# Design review: a minibinder against a Hyphomicrobiales glyoxalase-related protein

The target is a glyoxalase-related protein domain-containing protein from Hyphomicrobiales.

Target sequence: MSNISLPSLTDLKAEAKKLRAQASEAETPLSHSQALEQIAKRYGYRNWNVIAAAANQPKAGNRFYEGMRLSGHYLSQPFAGKVLKVQPTEQQGSYQLTILFDQPVDVVSFESFSAFRQRVSCTIGPDGTSPQQTSNGEPHMRLDL

Starting binder sequence: PSEEEILKEVKKMKRELTEYLKEKLSEYEANGGDDEEQLADILETFYEMLIQFREKVKKLLNQ

The predicted pose of the binder on its target:
């Protein structure tokens, strides 16, 4: 079974690229697929698809992770979506997230106009809200946690 | 549409544009008035609304 110390998917791909370069220097070239499969076997996984899925699983103790599903309100509009990017900030418990909404959100409340947003980035503090607020005192982003 | 109906619709859209900008700039100032990302988002959205305003006026005038 996978183990939580497994390198990231990006690092695993970099190892495969290094393996291909070494094989080319040794005149025993490997295809891209062959290198990925060898990396999977190096870590004890049946094939690349299995190790790639394990490397993409949430780590123990991580509050947010890429591919995680979440919901909440953005500019007072309900959304559900998927986290595309997670970057910790210098402040403990605070993260910068990029979220892809399942459906575009209309962030304009006036009848004559629409402005749709589907991918947004925001900073989320420990309480699941962004520091910026609307004039009503509602955070620009409020996650359902 | 009559000239009166066209002007009524333009006046409505003008009011909505003004209200959007007033509300959002007020929020920007209340949040400290130094969040460049927030200001950029406000202005980008306002620009999108202005494009729509132009197209809607053209349609009212059968352009």
């Amino acid at each position: 079974m996978s183990n939580i110390s497994l390198p990231s998917l990006t690092d695993l791909k970099a190892e495969a690229k290094k393996l291909r370069a070494q094989a080319s220097e040794a005149e025993t070239p490997l295809s891209h697929s062959q290198a990925l499969e060898q990396i999977a076997k190096r870590y004890g996984y049946r094939n690349w698809n299995v190790i790639a899925a394990a490397a993409n699983q949430p780590k123990a103790g991580n509050r947010f992770y890429e591919g995680m599903r979440l919901s909440g309100h953005y500019l007072s509009q309900p959304f559900a979506g998927k986290v595309l990017k997670v970057q910790p900030t210098e402040q403990q418990g605070s993260y910068q997230l990029t979220i892809l909404f399942d459906q575009p959100v209309d962030v304009v409340s006036f009848e004559s106009f629409s402005a749709f947003r589907q991918r947004v980035s925001c900073t989320i503090g420990p309480d699941g809200t962004s520091p910026q607020q609307t004039s009503n005192g509602e955070p620009h982003m409020r996650l359902d946690l | 549409p009559s000239e009166e109906e066209i002007l009524k619709e333009v006046k409505k859209m003008k009011r909505e544009l003004t209200e959007y900008l007033k509300e959002k700039l007020s929020e920007y100032e209340a949040n400290g008035g130094d969040d460049e990302e927030q200001l950029a988002d406000i202005l980008e959205t306002f620009y999108e609304m202005l494009i729509q305003f132009r197209e809607k006026v053209k349609k009212l005038l059968n352009q």

All structures and binding outcomes here come from computation rather than experiment.

## Trial 1: E19Q, D34R, D41E

Together, E19Q, D34R and D41E are predicted to improve binding over the starting design. In the binder's second helix, Asp41 only grazes target Arg117, whereas the longer Glu41 forms a salt bridge with it. Gln19, in the first helix, rests against target Phe110 as Glu19 did, and loop position 34 makes no lasting contact either way. The bridge is the likeliest source of the gain, though it is not tested alone. This variant becomes the working design.

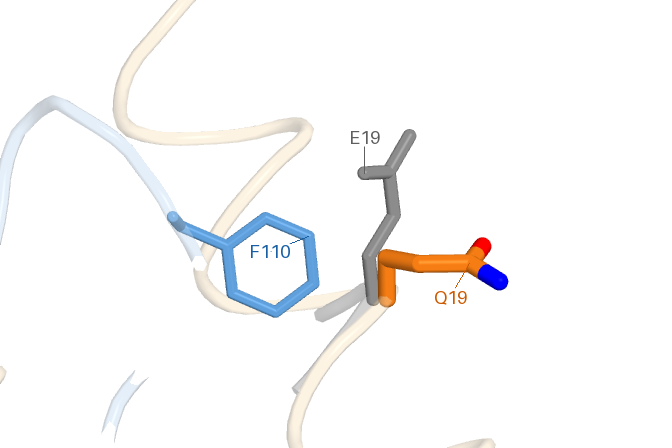
E19Q beside target Phe110, with the old side chain in gray, the new one in orange and the target in blue. Here and below, any dashes link polar atoms that lie close in one sampled model; the discussion ignores those that don't recur across predictions.

## Trial 2: E23D, N31M, E48K

With E23D, N31M and E48K, predicted binding is about the same. Binder Met31 settles against target Pro131 and Gln132, where Asn31 had little purchase, and Asp23 stays peripheral. Lys48 gives up the salt bridge to target Arg117, while the unchanged binder residues Glu16 and Glu27 shift their contacts. Gains and losses may cancel, and the working design stays as it is.

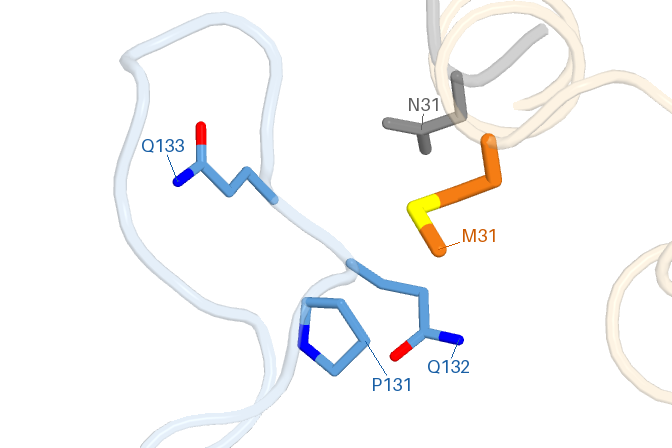
N31M with target Pro131, Gln132 and Gln133.

## Trial 3: K14Q, E27S, A30K

The variant carrying K14Q, E27S and A30K, all in the first helix, is predicted to bind more tightly. Binder Glu27 hydrogen-bonded to the backbone of target Ser135. Lys30 now takes that role, while the smaller Ser27 bonds to the backbone of target Gln133 and stays against Thr134. Position 14 remains off the interface. A short and a long polar side chain seem to suit this loop's exposed backbone, and all three changes are carried forward.

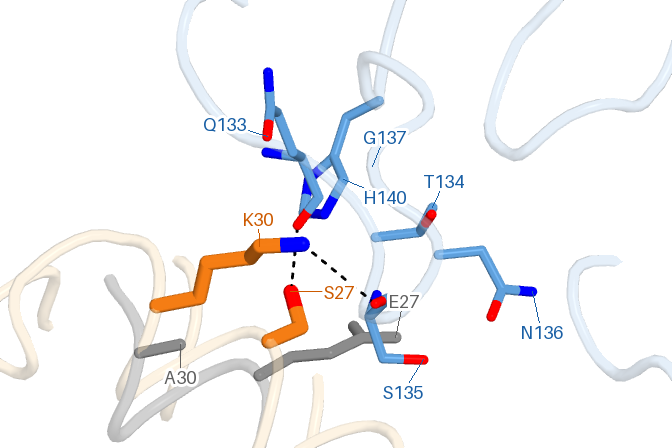
E27S and A30K with target Gln133 through Gly137 and His140.

## Trial 4: E16A, N31Y, M49T, K56F

Combining E16A, N31Y, M49T and K56F is predicted to impair binding severely. No reliable bound structure emerges, so only the old contacts offer clues. Binder Glu16 and Lys56 hydrogen-bond to target Ser112, which alanine and phenylalanine side chains cannot do. Met49 covers target Val108 and Phe113, and Asn31 bonds to the backbone of target Gln133. Disturbing any of these could matter, and none of the changes is kept.

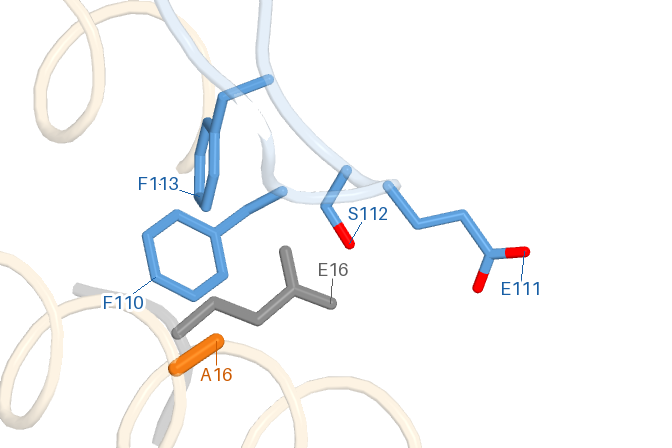
E16A laid onto the earlier design's pose, with target Phe110 through Phe113.

## Trial 5: M13Y, Y20R, F53Y

After M13Y, Y20R and F53Y, the design is predicted to bind much more weakly. Both new tyrosines still meet target Phe113, and binder Arg20 stays against target Phe110 while adding a hydrogen bond to the backbone of target Val108. The contacts therefore do not explain the loss. One possibility is the cost of burying hydroxyls and a charge against a hydrophobic surface. The variant is set aside.

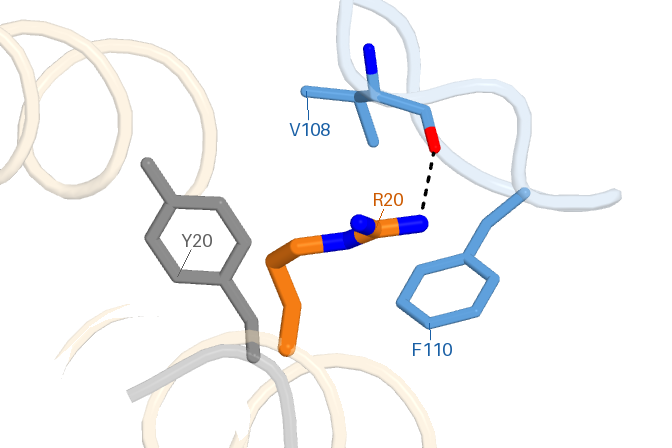
Y20R with target Val108 and Phe110.

## Trial 6: M13F, E16S, E41F, K56R

M13F, E16S, E41F and K56R are predicted to impair binding greatly, and the binder can no longer be placed with confidence. Phe41 cannot form the salt bridge to target Arg117, and Ser16 is probably too short to span target Phe110, Ser112 and Phe113 as glutamate does. Larger side chains at binder positions 13 and 56 may also crowd that loop. The working design is retained.

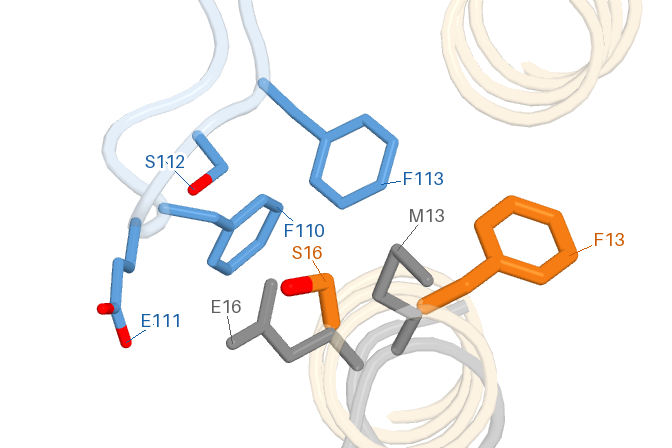
E16S and M13F with target Phe110 through Phe113.

## Trial 7: L21M, K30A, E41D

A design with L21M, K30A and E41D is predicted to bind more weakly. Binder Ala30 loses the hydrogen bond to the backbone of target Ser135, and Asp41 falls out of contact with target Arg117. Position 21 has no steady contact before or after. Because aspartate keeps the charge yet loses the bridge, reach appears to matter at position 41. These changes are dropped.

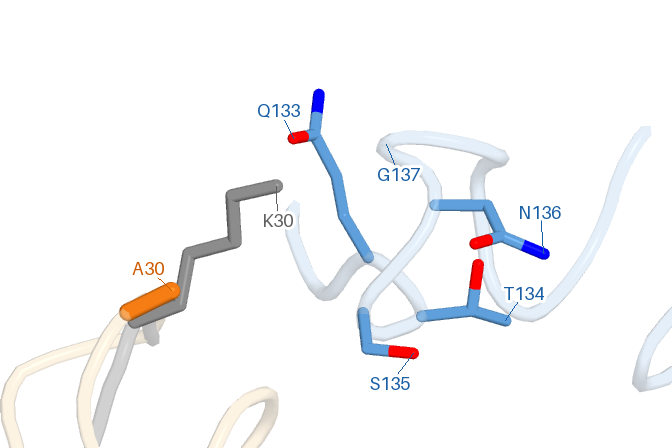
K30A with target Gln133 through Gly137.

## Trial 8: E44D, M49Y, K56M

E44D, M49Y and K56M, all in the second helix, are predicted to impair binding sharply and leave no dependable model of the complex. In the working design, Glu44 only brushes target Arg117, so suspicion falls on the other changes. A rigid tyrosine may not fit where flexible Met49 meets target Val108 and Phe113, and Met56 cannot replace lysine's hydrogen bond to the backbone of target Ser112. Nothing is carried forward.

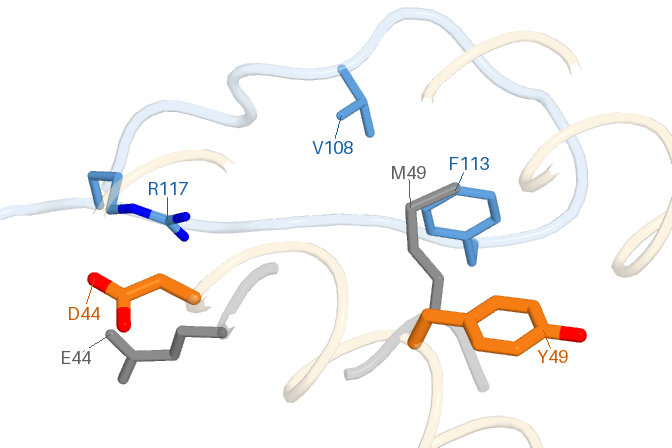
M49Y and E44D with target Val108, Phe113 and Arg117.

## Trial 9: K12G, K30V, Q52R

With K12G, K30V and Q52R, the binder is predicted to bind far more weakly. Gly12 removes the salt bridge to target Glu111 and may loosen the first helix. Val30 loses the bond to the backbone of target Ser135, while Arg52 stays on target Phe113 but loses glutamine's bond to the backbone of Ser114. New contacts from binder Glu16 and Tyr20 apparently do not compensate, and the working design stands.

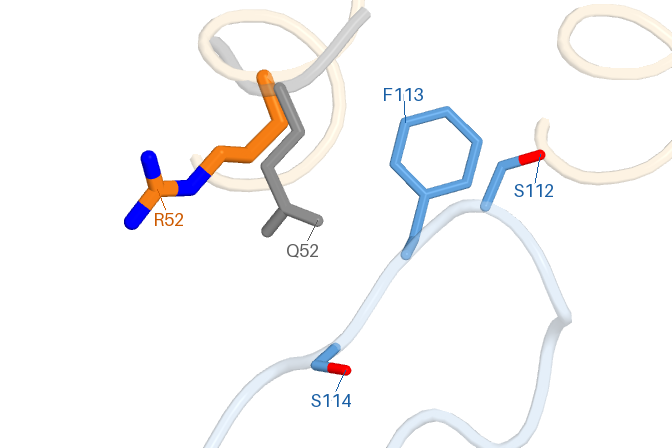
Q52R with target Ser112, Phe113 and Ser114.

## Trial 10: E16I, K30H, E48N

Introducing E16I, K30H and E48N is predicted to impair binding heavily, with no trustworthy placement of the binder. The Ile16 side chain cannot hydrogen-bond to target Ser112, His30 may miss target Ser135, and Asn48 lacks the charge to pair with target Arg117. Since trial 2 lost that salt bridge at no net cost, binder positions 16 and 30 are the likelier causes. The variant is not adopted.

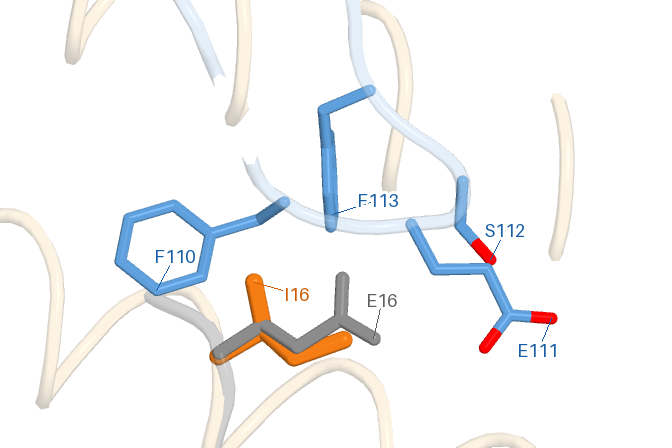
E16I with target Phe110 through Phe113.

## Trial 11: K8R, L25F, S26A, T45I

K8R, L25F, S26A and T45I are jointly predicted to improve binding. In the second helix, binder Thr45 hydrogen-bonded to target Arg117; Ile45 instead lies against target Ala115, while binder Glu41 and Glu48 still pair with the arginine. Nonpolar packing may be worth more here than another polar partner for Arg117. Binder positions 8 and 25 make no steady contact and 26 only skims target Ser135, though they could affect helix stability. All four changes join the working design.

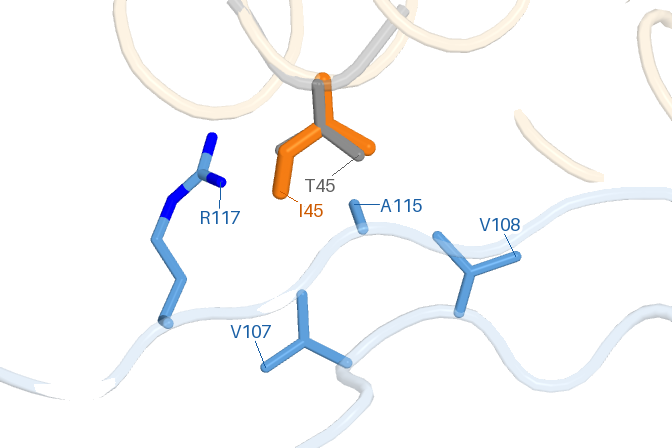
T45I with target Val107, Val108, Ala115 and Arg117.

## Trial 12: E16M, A26S, K30S

The E16M, A26S and K30S variant is predicted to bind much more weakly. Binder Met16 preserves the packing against target Phe110 and Phe113 but loses the hydrogen bonds to Ser112, suggesting that a side chain of similar length is not enough. Ser30 also loses lysine's contact with target Ser135, by now a packing contact, so the cause may be shared. Binder position 26 remains marginal, and the changes are discarded.

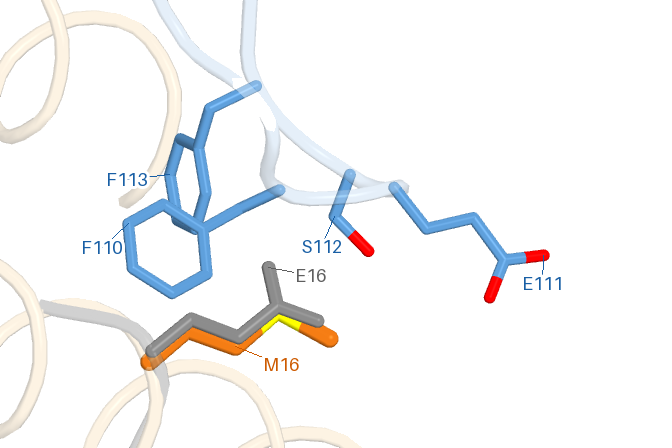
E16M with target Phe110 through Phe113.

## Trial 13: L17I, K30A, K56R

L17I, K30A and K56R are predicted to impair binding. Binder Ile17 still meets target Phe113, but Ala30 no longer reaches target Ser135, and Arg56 loses the bond to the backbone of target Ser112 despite keeping its charge. Binder Met49 also slips off target Val108. Shape may matter as well as charge at position 56, and the working design is unchanged.

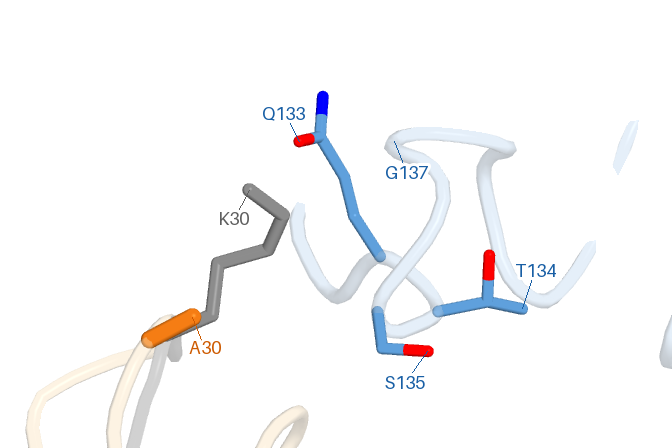
K30A with target Gln133, Thr134, Ser135 and Gly137.

## Trial 14: E16Y, A26S, S27Y

With E16Y, A26S and S27Y, the design is predicted to bind far more weakly, and its bound position is uncertain. Binder Glu16 and Ser27 normally hydrogen-bond to the target backbone at Ser112 and Gln133, respectively. Bulky rings probably cannot reproduce those close fits, while the outlying position 26 seems less likely to matter. None of these changes is kept.

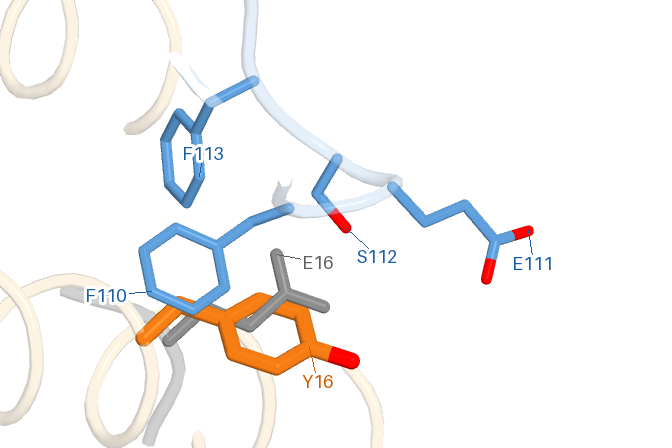
E16Y with target Phe110 through Phe113.

## Trial 15: S27H, I45E, E48I

Making S27H, I45E and E48I is predicted to impair binding severely, and no convincing complex results. Judging from the old contacts, binder His27 may crowd target Gln133 and Thr134, and Glu45 would put a charge beside nonpolar target Ala115. Ile48 cannot form the salt bridge to target Arg117. The working design remains in place.

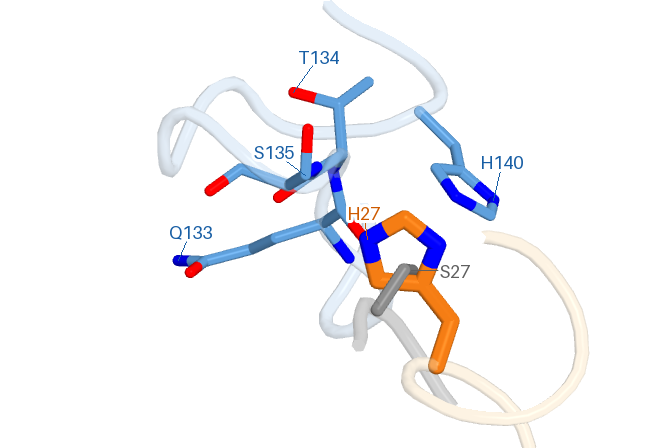
S27H with target Gln133, Thr134, Ser135 and His140.

## Trial 16: E23A, K30F, I45N

The binder bearing E23A, K30F and I45N is predicted to bind much more weakly. Phe30 lies against target Gln133 and Ser135, and Ala23 sheds only faint contacts. Asn45 trades packing on target Ala115 for a hydrogen bond to Arg117. Meanwhile binder Glu41 leaves that arginine for target Tyr74, and binder Lys56 loses its bond to target Ser112. These indirect losses may explain the result, and the variant is set aside.

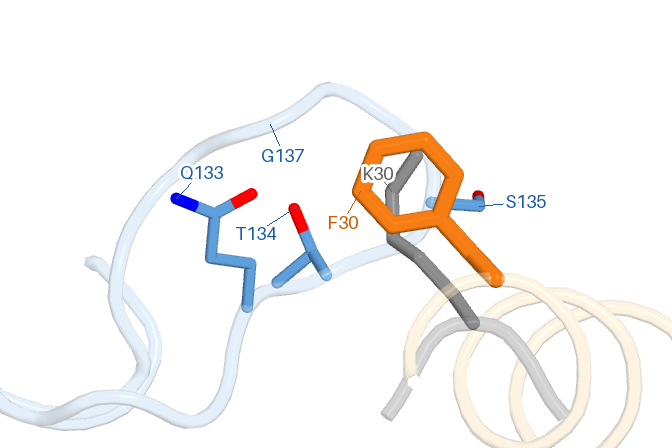
K30F with target Gln133, Thr134, Ser135 and Gly137.

## Trial 17: S27E, K30A, E41D, I45T

S27E, K30A, E41D and I45T, each restoring a starting residue, are predicted to impair binding greatly. Binder Glu27 hydrogen-bonds to target His140 instead of the Gln133 backbone, Ala30 and Asp41 lose their contacts, and Thr45 leaves target Ala115 for Arg117. This supports the idea that these positions, as a group, account for much of the earlier gains. The reversions are not kept.

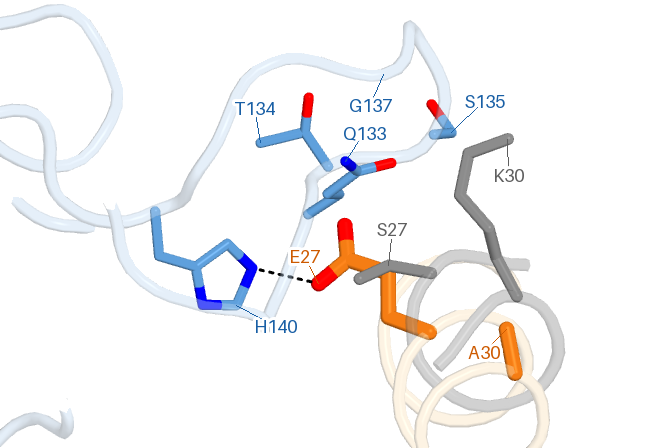
S27E and K30A with target Gln133, Thr134, Ser135, Gly137 and His140.

## The final design

The best design is that of trial 11, which carries K8R, K14Q, E19Q, L25F, S26A, E27S, A30K, D34R, D41E and T45I. It is predicted to bind far more tightly than the starting design, and its interface is modelled with confidence.

Final binder sequence: PSEEEILREVKKMQRELTQYLKEKFASYEKNGGRDEEQLAEILEIFYEMLIQFREKVKKLLNQ

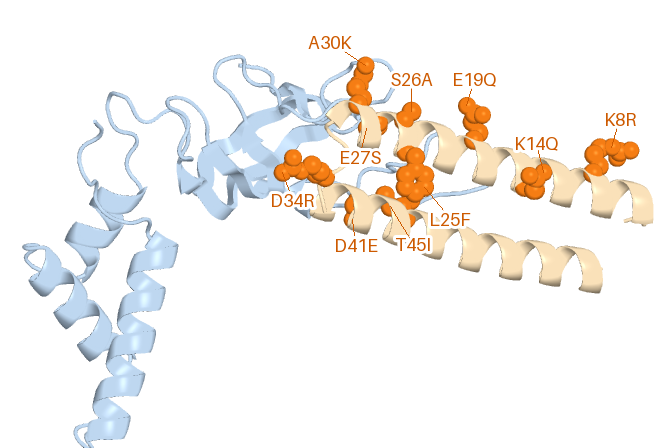
The whole final complex, with the target in pale blue, the binder in pale orange and side chains that differ from the start as orange spheres.

## What this target wants from a binder

The predictions favor a largely nonpolar cradle for target Phe113, built from binder Met13, Leu17, Met49 and Phe53, with Gln19 and Tyr20 against target Phe110. Polar side chains secure the same loop: binder Glu16 and Lys56 bond to target Ser112, Gln52 to the backbone of target Ser114, and Lys12 pairs with target Glu111. Glu16 looks especially worth keeping despite the like charge of Glu111 nearby. Every variant replacing it is predicted to bind far more weakly, although each carries other changes too.

Around target Arg117 and Ala115, the models prefer the reach of glutamate at binder position 41 and a hydrophobic isoleucine at 45, while the Glu48 salt bridge seems more negotiable. Along target Gln132 to Ser135, they favor a small serine at binder position 27 and a long lysine at 30, with Asn31 alongside.

The predictions argue against bulky rings at binder positions 16, 27 and 49, shorter side chains at 30 and 41, polar residues at 45, and extra hydroxyls or charges against the target's phenylalanines. Because the changes always come in groups, each of these preferences is an inference.